# Fitting an antibody to a GreA/GreB elongation factor

The surface this antibody covers is a patchwork of acidic loops, exposed backbone and hydrophobic side chains. It belongs to a GreA/GreB family elongation factor from Pseudomonadota.

Target sequence: METVAHEIYVSGLDLARLQQLIVNARRDSDMDADYLDRLEAKLERAERVETRAVPPDIVTMNSKVELRDEEVGSVHAYTLVFPENADPANDRISVLAPLGAALLGARVHERIVWRVPTGEKQMRVEKILYQPEAAGDYHL

Starting antibody Fv: VH: QVQLQESGPGLVEPSGTLSLTCAVSGGSISRNYNYTWVRQTPGTGLEWIGEIKNPGGTNYNPSLKSRVTISVDKSKNQFSLKLSSVIAADTAAYYCARARTDGSGYRYWGQGTLVTVSS VL: DIQMTQSPSSLSASVGDRVSITCRASQNSYLNINWYQQKPGKAPKLLINALSGFRSGVPSRVSGSGSGTDFTLTISSLQSEDFATYYCQQYVKYGSTFGQGTKVEIK

The predicted pose of the binder on its target:
């Protein structure tokens, strides 16, 4: 059970890019339609805001975040990226991947949950190490 | 339908360079995919050689890194493998493959081509 | 370095048998692992996608399970087309790595 469906902010720039990305990904037979549906639904309930008005405590595209695995207690950093910049081996996570879709719009201290073939996984957003909007990188 | 097809010489002399090309049809080489080479022997099973993202760069198996070059010719919609200074242990079936960059598996594979390193 | 240990290396079974193949990854990852089937003379075929559990075209008798570093591929009732070699695969720092393979042979 998802704990809270609450307000998610997305910049106009990110929203436009993500909507086009979903359109393109639906034509790719390699993609799981279920995850595309979930990401699309998240974007539909998101509030579009000006890039300068994005809260600094939410995960946006190209943000670097620390996630805590509360079962083990370990902390590891990940960067949320568009698919062409994905490199799972170096913790650059595509927004089209289950963890990436779950990360988008998450707030600091929020528990995120995502599904894999063997069940559900969960982590807590420990902190945001870099958010383009907070750093003034409005083109990213 | 995307299809991959390996081509190149089946016999290479020791210390020479193994050179293979993978032709991509039914789709264009694009930045959403990793274009990959894998080889196989009965004794070692599948061994990942390396990949190229276009644009975005290359990753190589550390055990082969000093001898491997993977490149893309986008005008021909092909990607290639060069393995230098070959030895008998490089005799294998060589496959090209494609996966999305998001960490999904290798969904499309070529048929494979046997390369023998022999005097 | 990062290694995947797959077991058993081979097994013999009959049509209708339940079989399980295990794979131990050397690292925990936020991704699951991929599973492939390979028949003699053919390229590997992706069975289970680590990201989404995408199973289009894969019969329901084939399933994956596991967590952390220990993963299992199960075929609940072997059919004649299931006799093949099976590989697991994980994404790792330099790219990717495969298990050694498990050959499933007819008894």
């Amino acid at each position: 059970m998802e704990t809270v469906a609450h307000e998610i902010y997305v910049s106009g720039l990110d929203l436009a890019r993500l909507q086009q990305l979903i359109v393109n990904a639906r034509r790719d037979s390699d993609m799981d339609a279920d995850y595309l549906d979930r990401l699309e639904a998240k974007l539909e309930r998101a509030e579009r805001v000006e890039t300068r008005a994005v809260p600094p405590d939410i995960v946006t595209m190209n943000s670097k975040v620390e996630l805590r695995d509360e079962e083990v207690g370990s902390v590891h950093a990940y960067t949320l990226v568009f698919p062409e910049n994905a490199d799972p081996a170096n913790d650059r996570i595509s927004v089209l991947a289950p963890l990436g879709a779950a990360l988008l719009g998450a707030r600091v201290h929020e528990r995120i949950v995502w599904r894999v073939p063997t069940g559900e996984k969960q982590m807590r957003v420990e902190k945001i190490l870099y958010q383009p909007e907070a750093a003034g990188d409005y083109h990213l | 339908q995307v299809q991959l097809q390996e081509s190149g010489p089946g016999l290479v002399e020791p210390s020479g360079t193994l050179s293979l090309t993978c032709a991509v049809s039914g789709g264009s080489i694009s930045r959403n995919y990793n274009y990959t080479w894998v080889r196989q022997t009965p004794g070692t099973g599948l061994e990942w050689i390396g990949e190229i993202k276009n644009p975005g760069g290359t990753n190589y198996n550390p055990s082969l890194k000093s001898r491997v070059t993977i490149s893309v010719d986008k005008s021909k919609n092909q990607f290639s493998l060069k393995l230098s200074s070959v030895i008998a242990a490089d005799t294998a079936a060589y496959y090209c493959a494609r996966a999305r960059t998001d960490g999904s598996g290798y969904r499309y594979w070529g048929q494979g081509t046997l390369v023998t390193v022999s005097s | 370095d990062i290694q995947m240990t797959q077991s058993p290396s081979s097994l013999s079974a009959s049509v209708g048998d339940r079989v399980s193949i295990t794979c131990r990854a050397s690292q925990n990852s936020y991704l699951n692992i991929n599973w492939y089937q390979q028949k003699p003379g053919k390229a590997p075929k992706l069975l289970i996608n680590a990201l989404s559990g995408f199973r289009s075209g894969v019969p329901s008798r084939v399933s994956g399970s596991g967590s952390g570093t220990d993963f299992t591929l199960t075929i609940s009732s072997l059919q004649s087309e299931d006799f093949a070699t099976y590989y697991c695969q994980q994404y790792v720092k330099y790219g990717s790595t495969f298990g050694q393979g498990t050959k499933v042979e007819i008894k």

Antibody residues carry HC (heavy chain) or LC (light chain) and are numbered sequentially along each chain; unprefixed residues are the target's. All structures and binding changes here are computed, not measured. Each design is built on, and compared with, the best so far, called the reference.

## The heavy and light chain loops

The first design puts leucine in place of HC Asn32, alanine in place of LC Ser52, proline in place of LC Gly53 and lysine in place of LC Val92. The serine hydrogen-bonds to Asp32 and rests against Tyr35; the others graze the target. Predicted affinity is lower. The leucine reaches Pro83 and the proline Tyr35 and Arg115, but losing the serine's contacts may outweigh both.

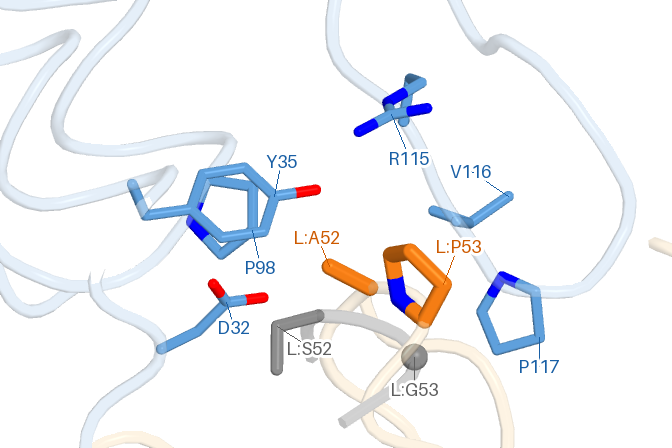
Alanine at LC 52 and proline at LC 53 near Asp32, Tyr35 and Arg115, with old side chains gray, new ones orange and target residues blue. Here and below, any dashes link polar atoms that lie close in one sampled model; the description keeps to bonds found in a majority of the models.

Next come glycine in place of HC Arg31, serine in place of HC Asn32, tryptophan in place of HC Tyr108 and asparagine in place of LC Ser29. The originals touch Glu84, Pro83, Asp30 and Lys121, respectively. Computed binding goes down sharply. No reliable complex emerges, leaving the cause open.

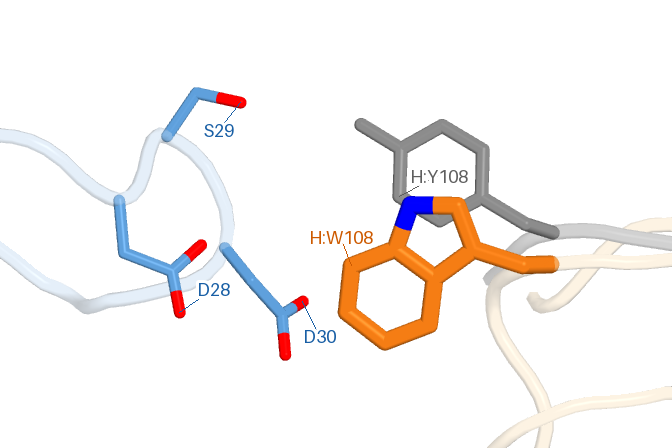
Tryptophan in place of HC Tyr108, beside Asp28, Ser29 and Asp30.

HC Lys53 hydrogen-bonds to Ala86's backbone. A design tries tyrosine in place of both it and HC Asp102, which grazes Ser94, plus serine in place of HC Tyr108, against Asp30, and phenylalanine in place of LC Gly53, near Pro117. The predicted effect is strongly negative. The antibody's placement becomes uncertain; three new rings may crowd the interface.

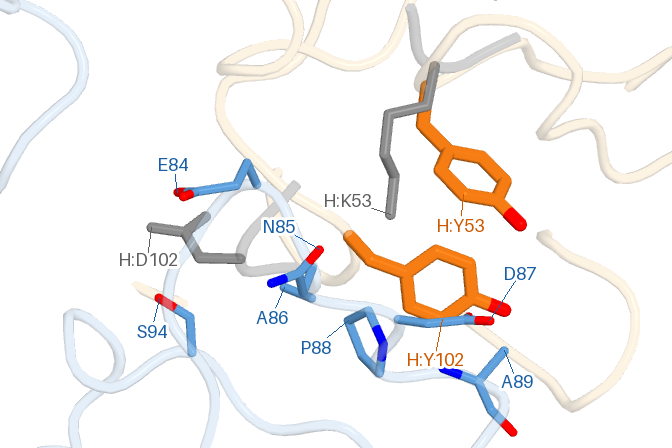
Tyrosines at HC 53 and HC 102, overlaid on the reference pose near Ala86, Pro88 and Ser94.

LC Tyr30 lies against Tyr78, Ile93 and Leu99. Tryptophan goes in place of it and LC Phe54, and proline in place of LC Gly95 and LC Ser96; those three make little or no contact. This is predicted to impair binding severely. No dependable arrangement appears, perhaps because consecutive prolines distort their loop.

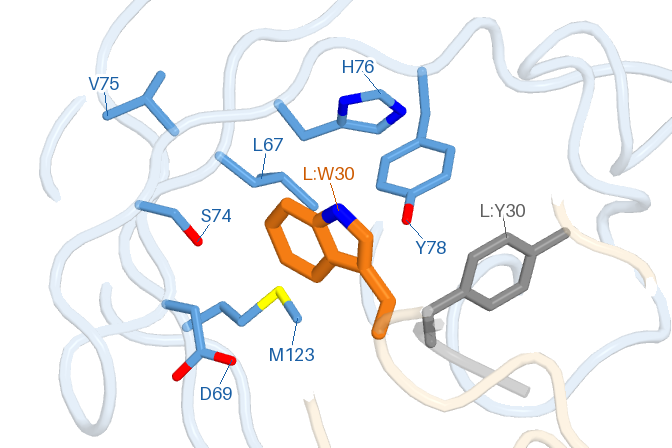
Tryptophan in place of LC Tyr30, near His76, Tyr78 and Met123.

## The polar contacts

Another design has asparagine in place of HC Tyr33, leucine in place of HC Lys53, valine in place of HC Arg100 and isoleucine in place of LC Gly53. The tyrosine and arginine both bond to Asp28, the lysine bonds to Ala86, and the glycine skims Pro117. Predicted affinity is far lower. The new contacts are unresolved, but stripping Asp28 of its partners plausibly contributes.

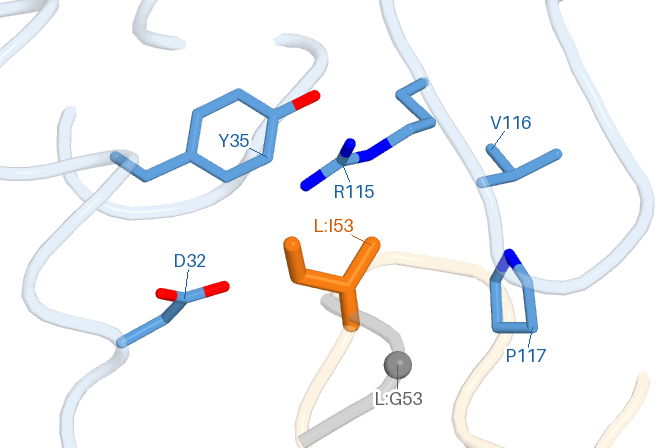
Isoleucine in place of LC Gly53, near Tyr35 and Pro117.

LC Asn32 hydrogen-bonds to Thr118, and LC Ser52 to Asp32. With lysine in place of the first and arginine in place of the second, the antibody is predicted to bind much more weakly. It finds no convincing position; long, charged side chains may fit these sites poorly.

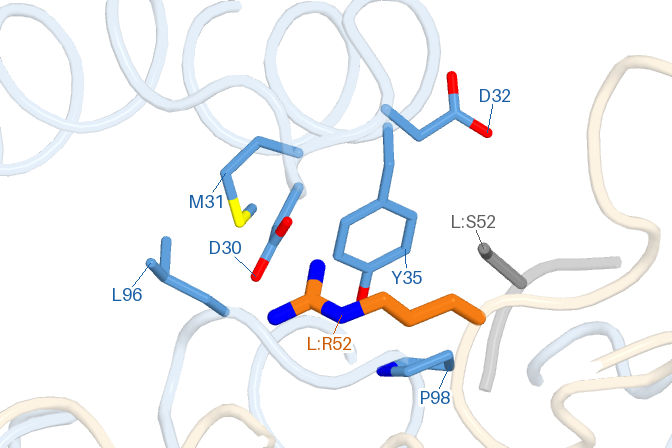
Arginine in place of LC Ser52, near Asp32, Tyr35 and Leu96.

The next mutations are isoleucine in place of HC Tyr33, arginine in place of HC Lys53, lysine in place of HC Arg107 and methionine in place of LC Val92. The old HC residues bond to Asp28, Ala86, Ser29 and Asp30, while the valine brushes Ala89. Computed binding goes down steeply, with no trustworthy structure to explain why.

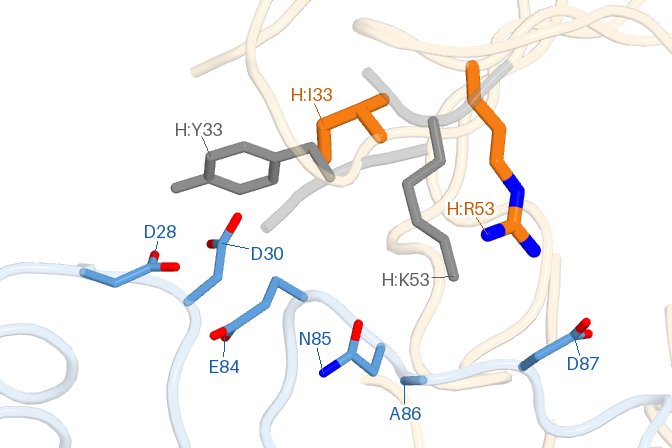
Isoleucine at HC 33 and arginine at HC 53, with Asp28, Ala86 and Asp87.

## Around Tyr35 and Pro117

Still on the starting antibody, phenylalanine goes in place of LC Tyr30, against Tyr78, Ile93 and Leu99, and tyrosine in place of LC Ser52, Asp32's partner. Predicted affinity is higher, and this becomes the reference.

The antibody shifts, giving up hydrogen bonds to Ala86 and Thr118. LC Tyr52 nestles among Met31, Tyr35, Leu96 and Ala97, while LC Phe30 makes only glancing contact. Filling that hydrophobic patch with a ring probably helps, though neither mutation is tested alone.

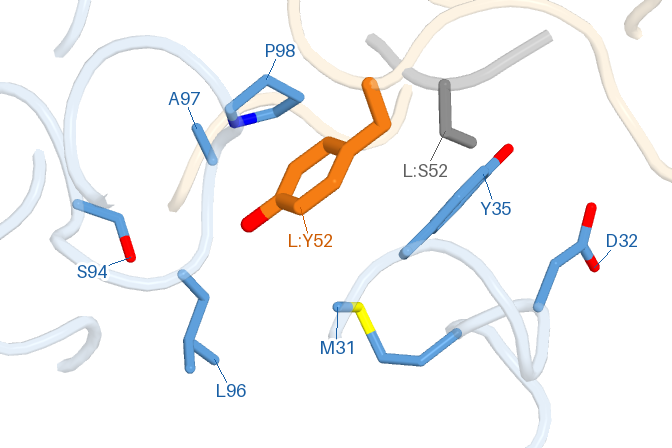
Tyrosine in place of LC Ser52, among Met31, Tyr35, Leu96 and Ala97.

The following design puts leucine in place of HC Asn32, valine in place of HC Thr101, aspartate in place of HC Gly103 and proline in place of LC Gly53. The threonine hydrogen-bonds to Pro83's backbone; the others touch only lightly. Computed binding goes up, and all four are kept.

LC Pro53 meets Arg115, Val116 and Pro117, and its backbone bonds to Tyr35. HC Asp102 also gains a hydrogen bond to Ser94. The same proline and leucine appear in the first design, so any benefit may depend on neighbors such as LC Tyr52.

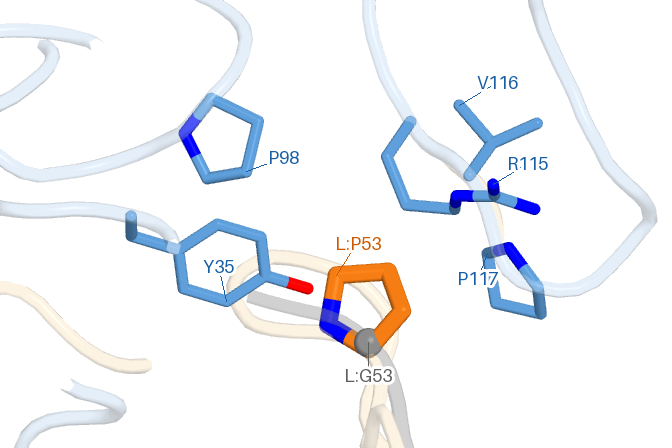
Proline in place of LC Gly53, beside Tyr35, Arg115, Val116 and Pro117.

Now come histidine in place of HC Tyr33, isoleucine in place of LC Leu31, leucine in place of LC Asn32 and lysine in place of LC Leu51. In order, the originals bond to Asp28, graze Ile93, touch Pro117 and lean on Pro88. The predicted effect is large and negative. The complex is too uncertain to read, though a charge against nonpolar Pro88 could be costly.

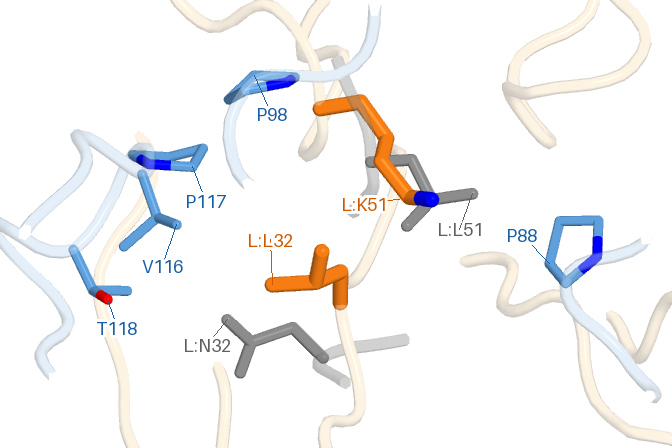
Lysine at LC 51 and leucine at LC 32, with Pro88, Pro117 and Thr118.

Another set brings threonine in place of HC Ser104, glycine in place of LC Asn32, tryptophan in place of LC Phe54 and asparagine in place of LC Val92. Only LC Asn32 has a firm contact, with Pro117. The design is predicted to bind more tightly and becomes the reference.

LC Trp54 lies against Tyr35, Arg38, Pro98 and Arg115 and hydrogen-bonds to Arg115's backbone, while HC Thr104 reaches Pro88. Tryptophan's broad ring and NH donor make it the likeliest contributor, although it does not rescue the earlier double-proline design.

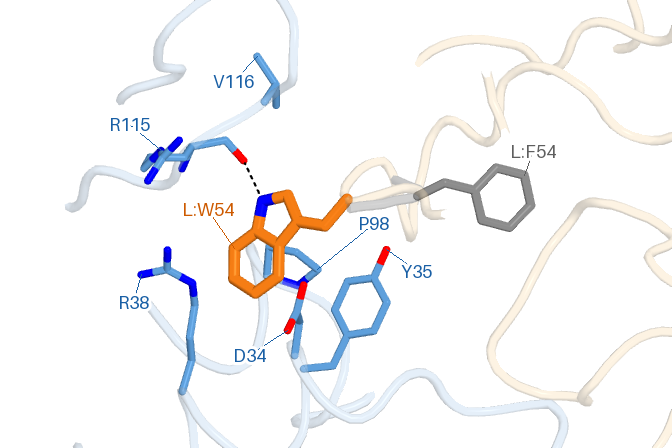
Tryptophan in place of LC Phe54 near Tyr35, Arg38 and Arg115, with the old antibody overlaid on the new pose.

## From Ala89 to the hydrophobic patch

HC Gly57 has no lasting contact, and LC Tyr91 rests on Ala89. With isoleucine in place of the former and glycine in place of the latter, predicted affinity is essentially unchanged, and the reference stays. The isoleucine engages nothing and the glycine only skims Ala89, suggesting the lost ring matters little.

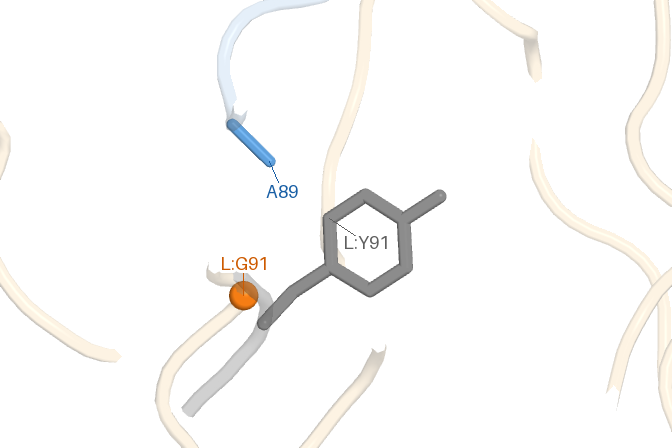
Glycine in place of LC Tyr91, beside Ala89.

Next, tyrosine goes in place of LC Phe30 and isoleucine in place of LC Leu31, both now against Tyr78, with serine in place of LC Tyr52 and phenylalanine in place of LC Trp54, both against Tyr35. Predicted affinity is much lower. LC Ser52 merely brushes Pro98 and Pro117, LC Phe54 meets Asp32 instead, and packing on Tyr78 loosens. Uncovering the Tyr35 patch is a likely cause.

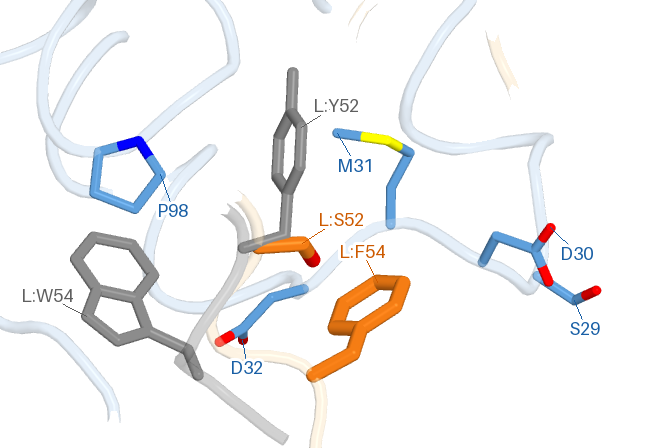
Serine at LC 52 and phenylalanine at LC 54 near Met31, Asp32 and Pro98, with the old antibody overlaid on the new pose.

## The Asp30 loop

HC Arg98 forms a salt bridge with Asp30, and HC Tyr108 hydrogen-bonds to it. Lysine and methionine go in their respective places, with phenylalanine in place of LC Leu51, on Pro88, and tyrosine in place of LC Asn92, near Ala89. This is predicted to impair binding greatly. The new rings gain contacts, including Ile93 and His76, but both HC positions let go of Asp30, which probably costs more.

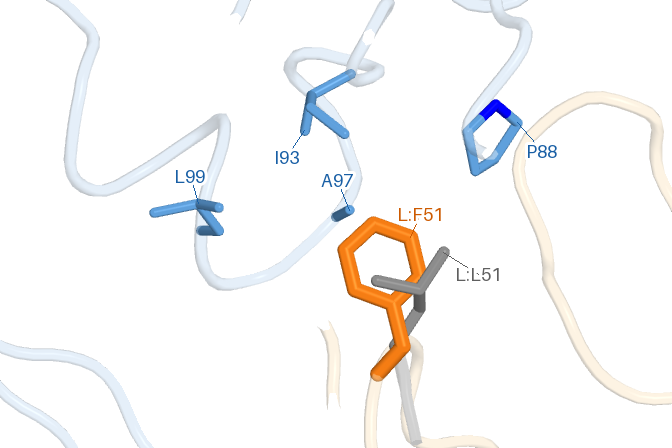
Phenylalanine in place of LC Leu51, near Pro88, Ile93 and Ala97.

A further design puts arginine in place of HC Asn54, lysine in place of HC Arg107, isoleucine in place of LC Ser29 and glycine in place of LC Tyr91. Only HC Arg107, on Asp30, and LC Tyr91, on Ala89, have steady contacts. Computed binding holds roughly level, so the reference stands. HC Lys107 forms a salt bridge with Asp30 and HC Arg54 bonds to Glu84's backbone, perhaps offsetting bonds lost by HC Tyr33 and HC Arg98.

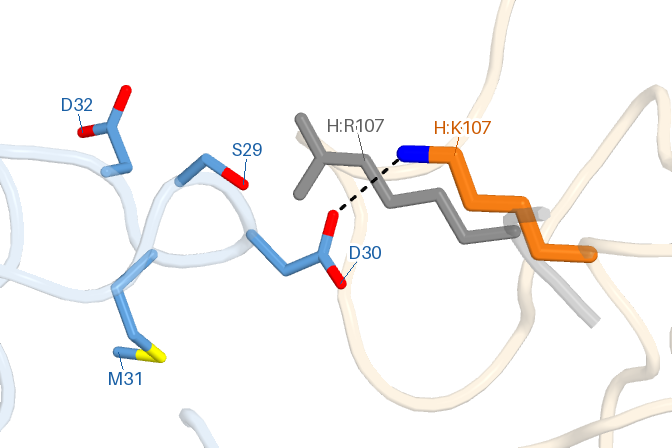
Lysine in place of HC Arg107, beside Ser29 and Asp30.

## The whole interface

The best design is the reference that introduces HC Thr104, LC Gly32, LC Trp54 and LC Asn92. It also carries LC Phe30, LC Tyr52, LC Pro53, HC Leu32, HC Val101 and HC Asp103, and its predicted affinity is far higher than the starting antibody's.

Its sequence: VH: QVQLQESGPGLVEPSGTLSLTCAVSGGSISRLYNYTWVRQTPGTGLEWIGEIKNPGGTNYNPSLKSRVTISVDKSKNQFSLKLSSVIAADTAAYYCARARVDDTGYRYWGQGTLVTVSS VL: DIQMTQSPSSLSASVGDRVSITCRASQNSFLGINWYQQKPGKAPKLLINALYPWRSGVPSRVSGSGSGTDFTLTISSLQSEDFATYYCQQYNKYGSTFGQGTKVEIK

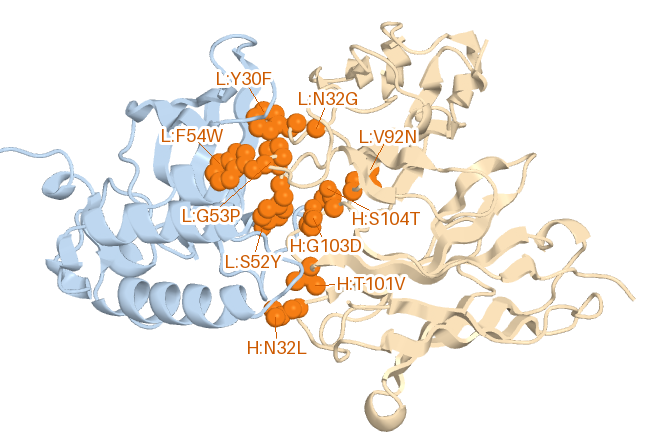
The final complex, with the target pale blue, the antibody pale orange and side chains that differ from the start as orange spheres.

The predictions favor large aromatics that can also hydrogen-bond around Tyr35: LC Tyr52 and LC Trp54, with LC Pro53 between them against Pro117. Hydrophobic LC Phe30 and LC Leu31 cover Tyr78, and LC Leu51 covers Pro88. At Asp28 and Asp30, they favor positive charges and hydrogen-bond donors, supplied by HC Tyr33, HC Arg98, HC Arg100, HC Arg107 and HC Tyr108.

They disfavor designs with a small or charged residue at LC 52, or that strip partners from the acidic loop without replacement, while LC Tyr91 appears dispensable. Because the mutations always come in groups, each preference remains an inference.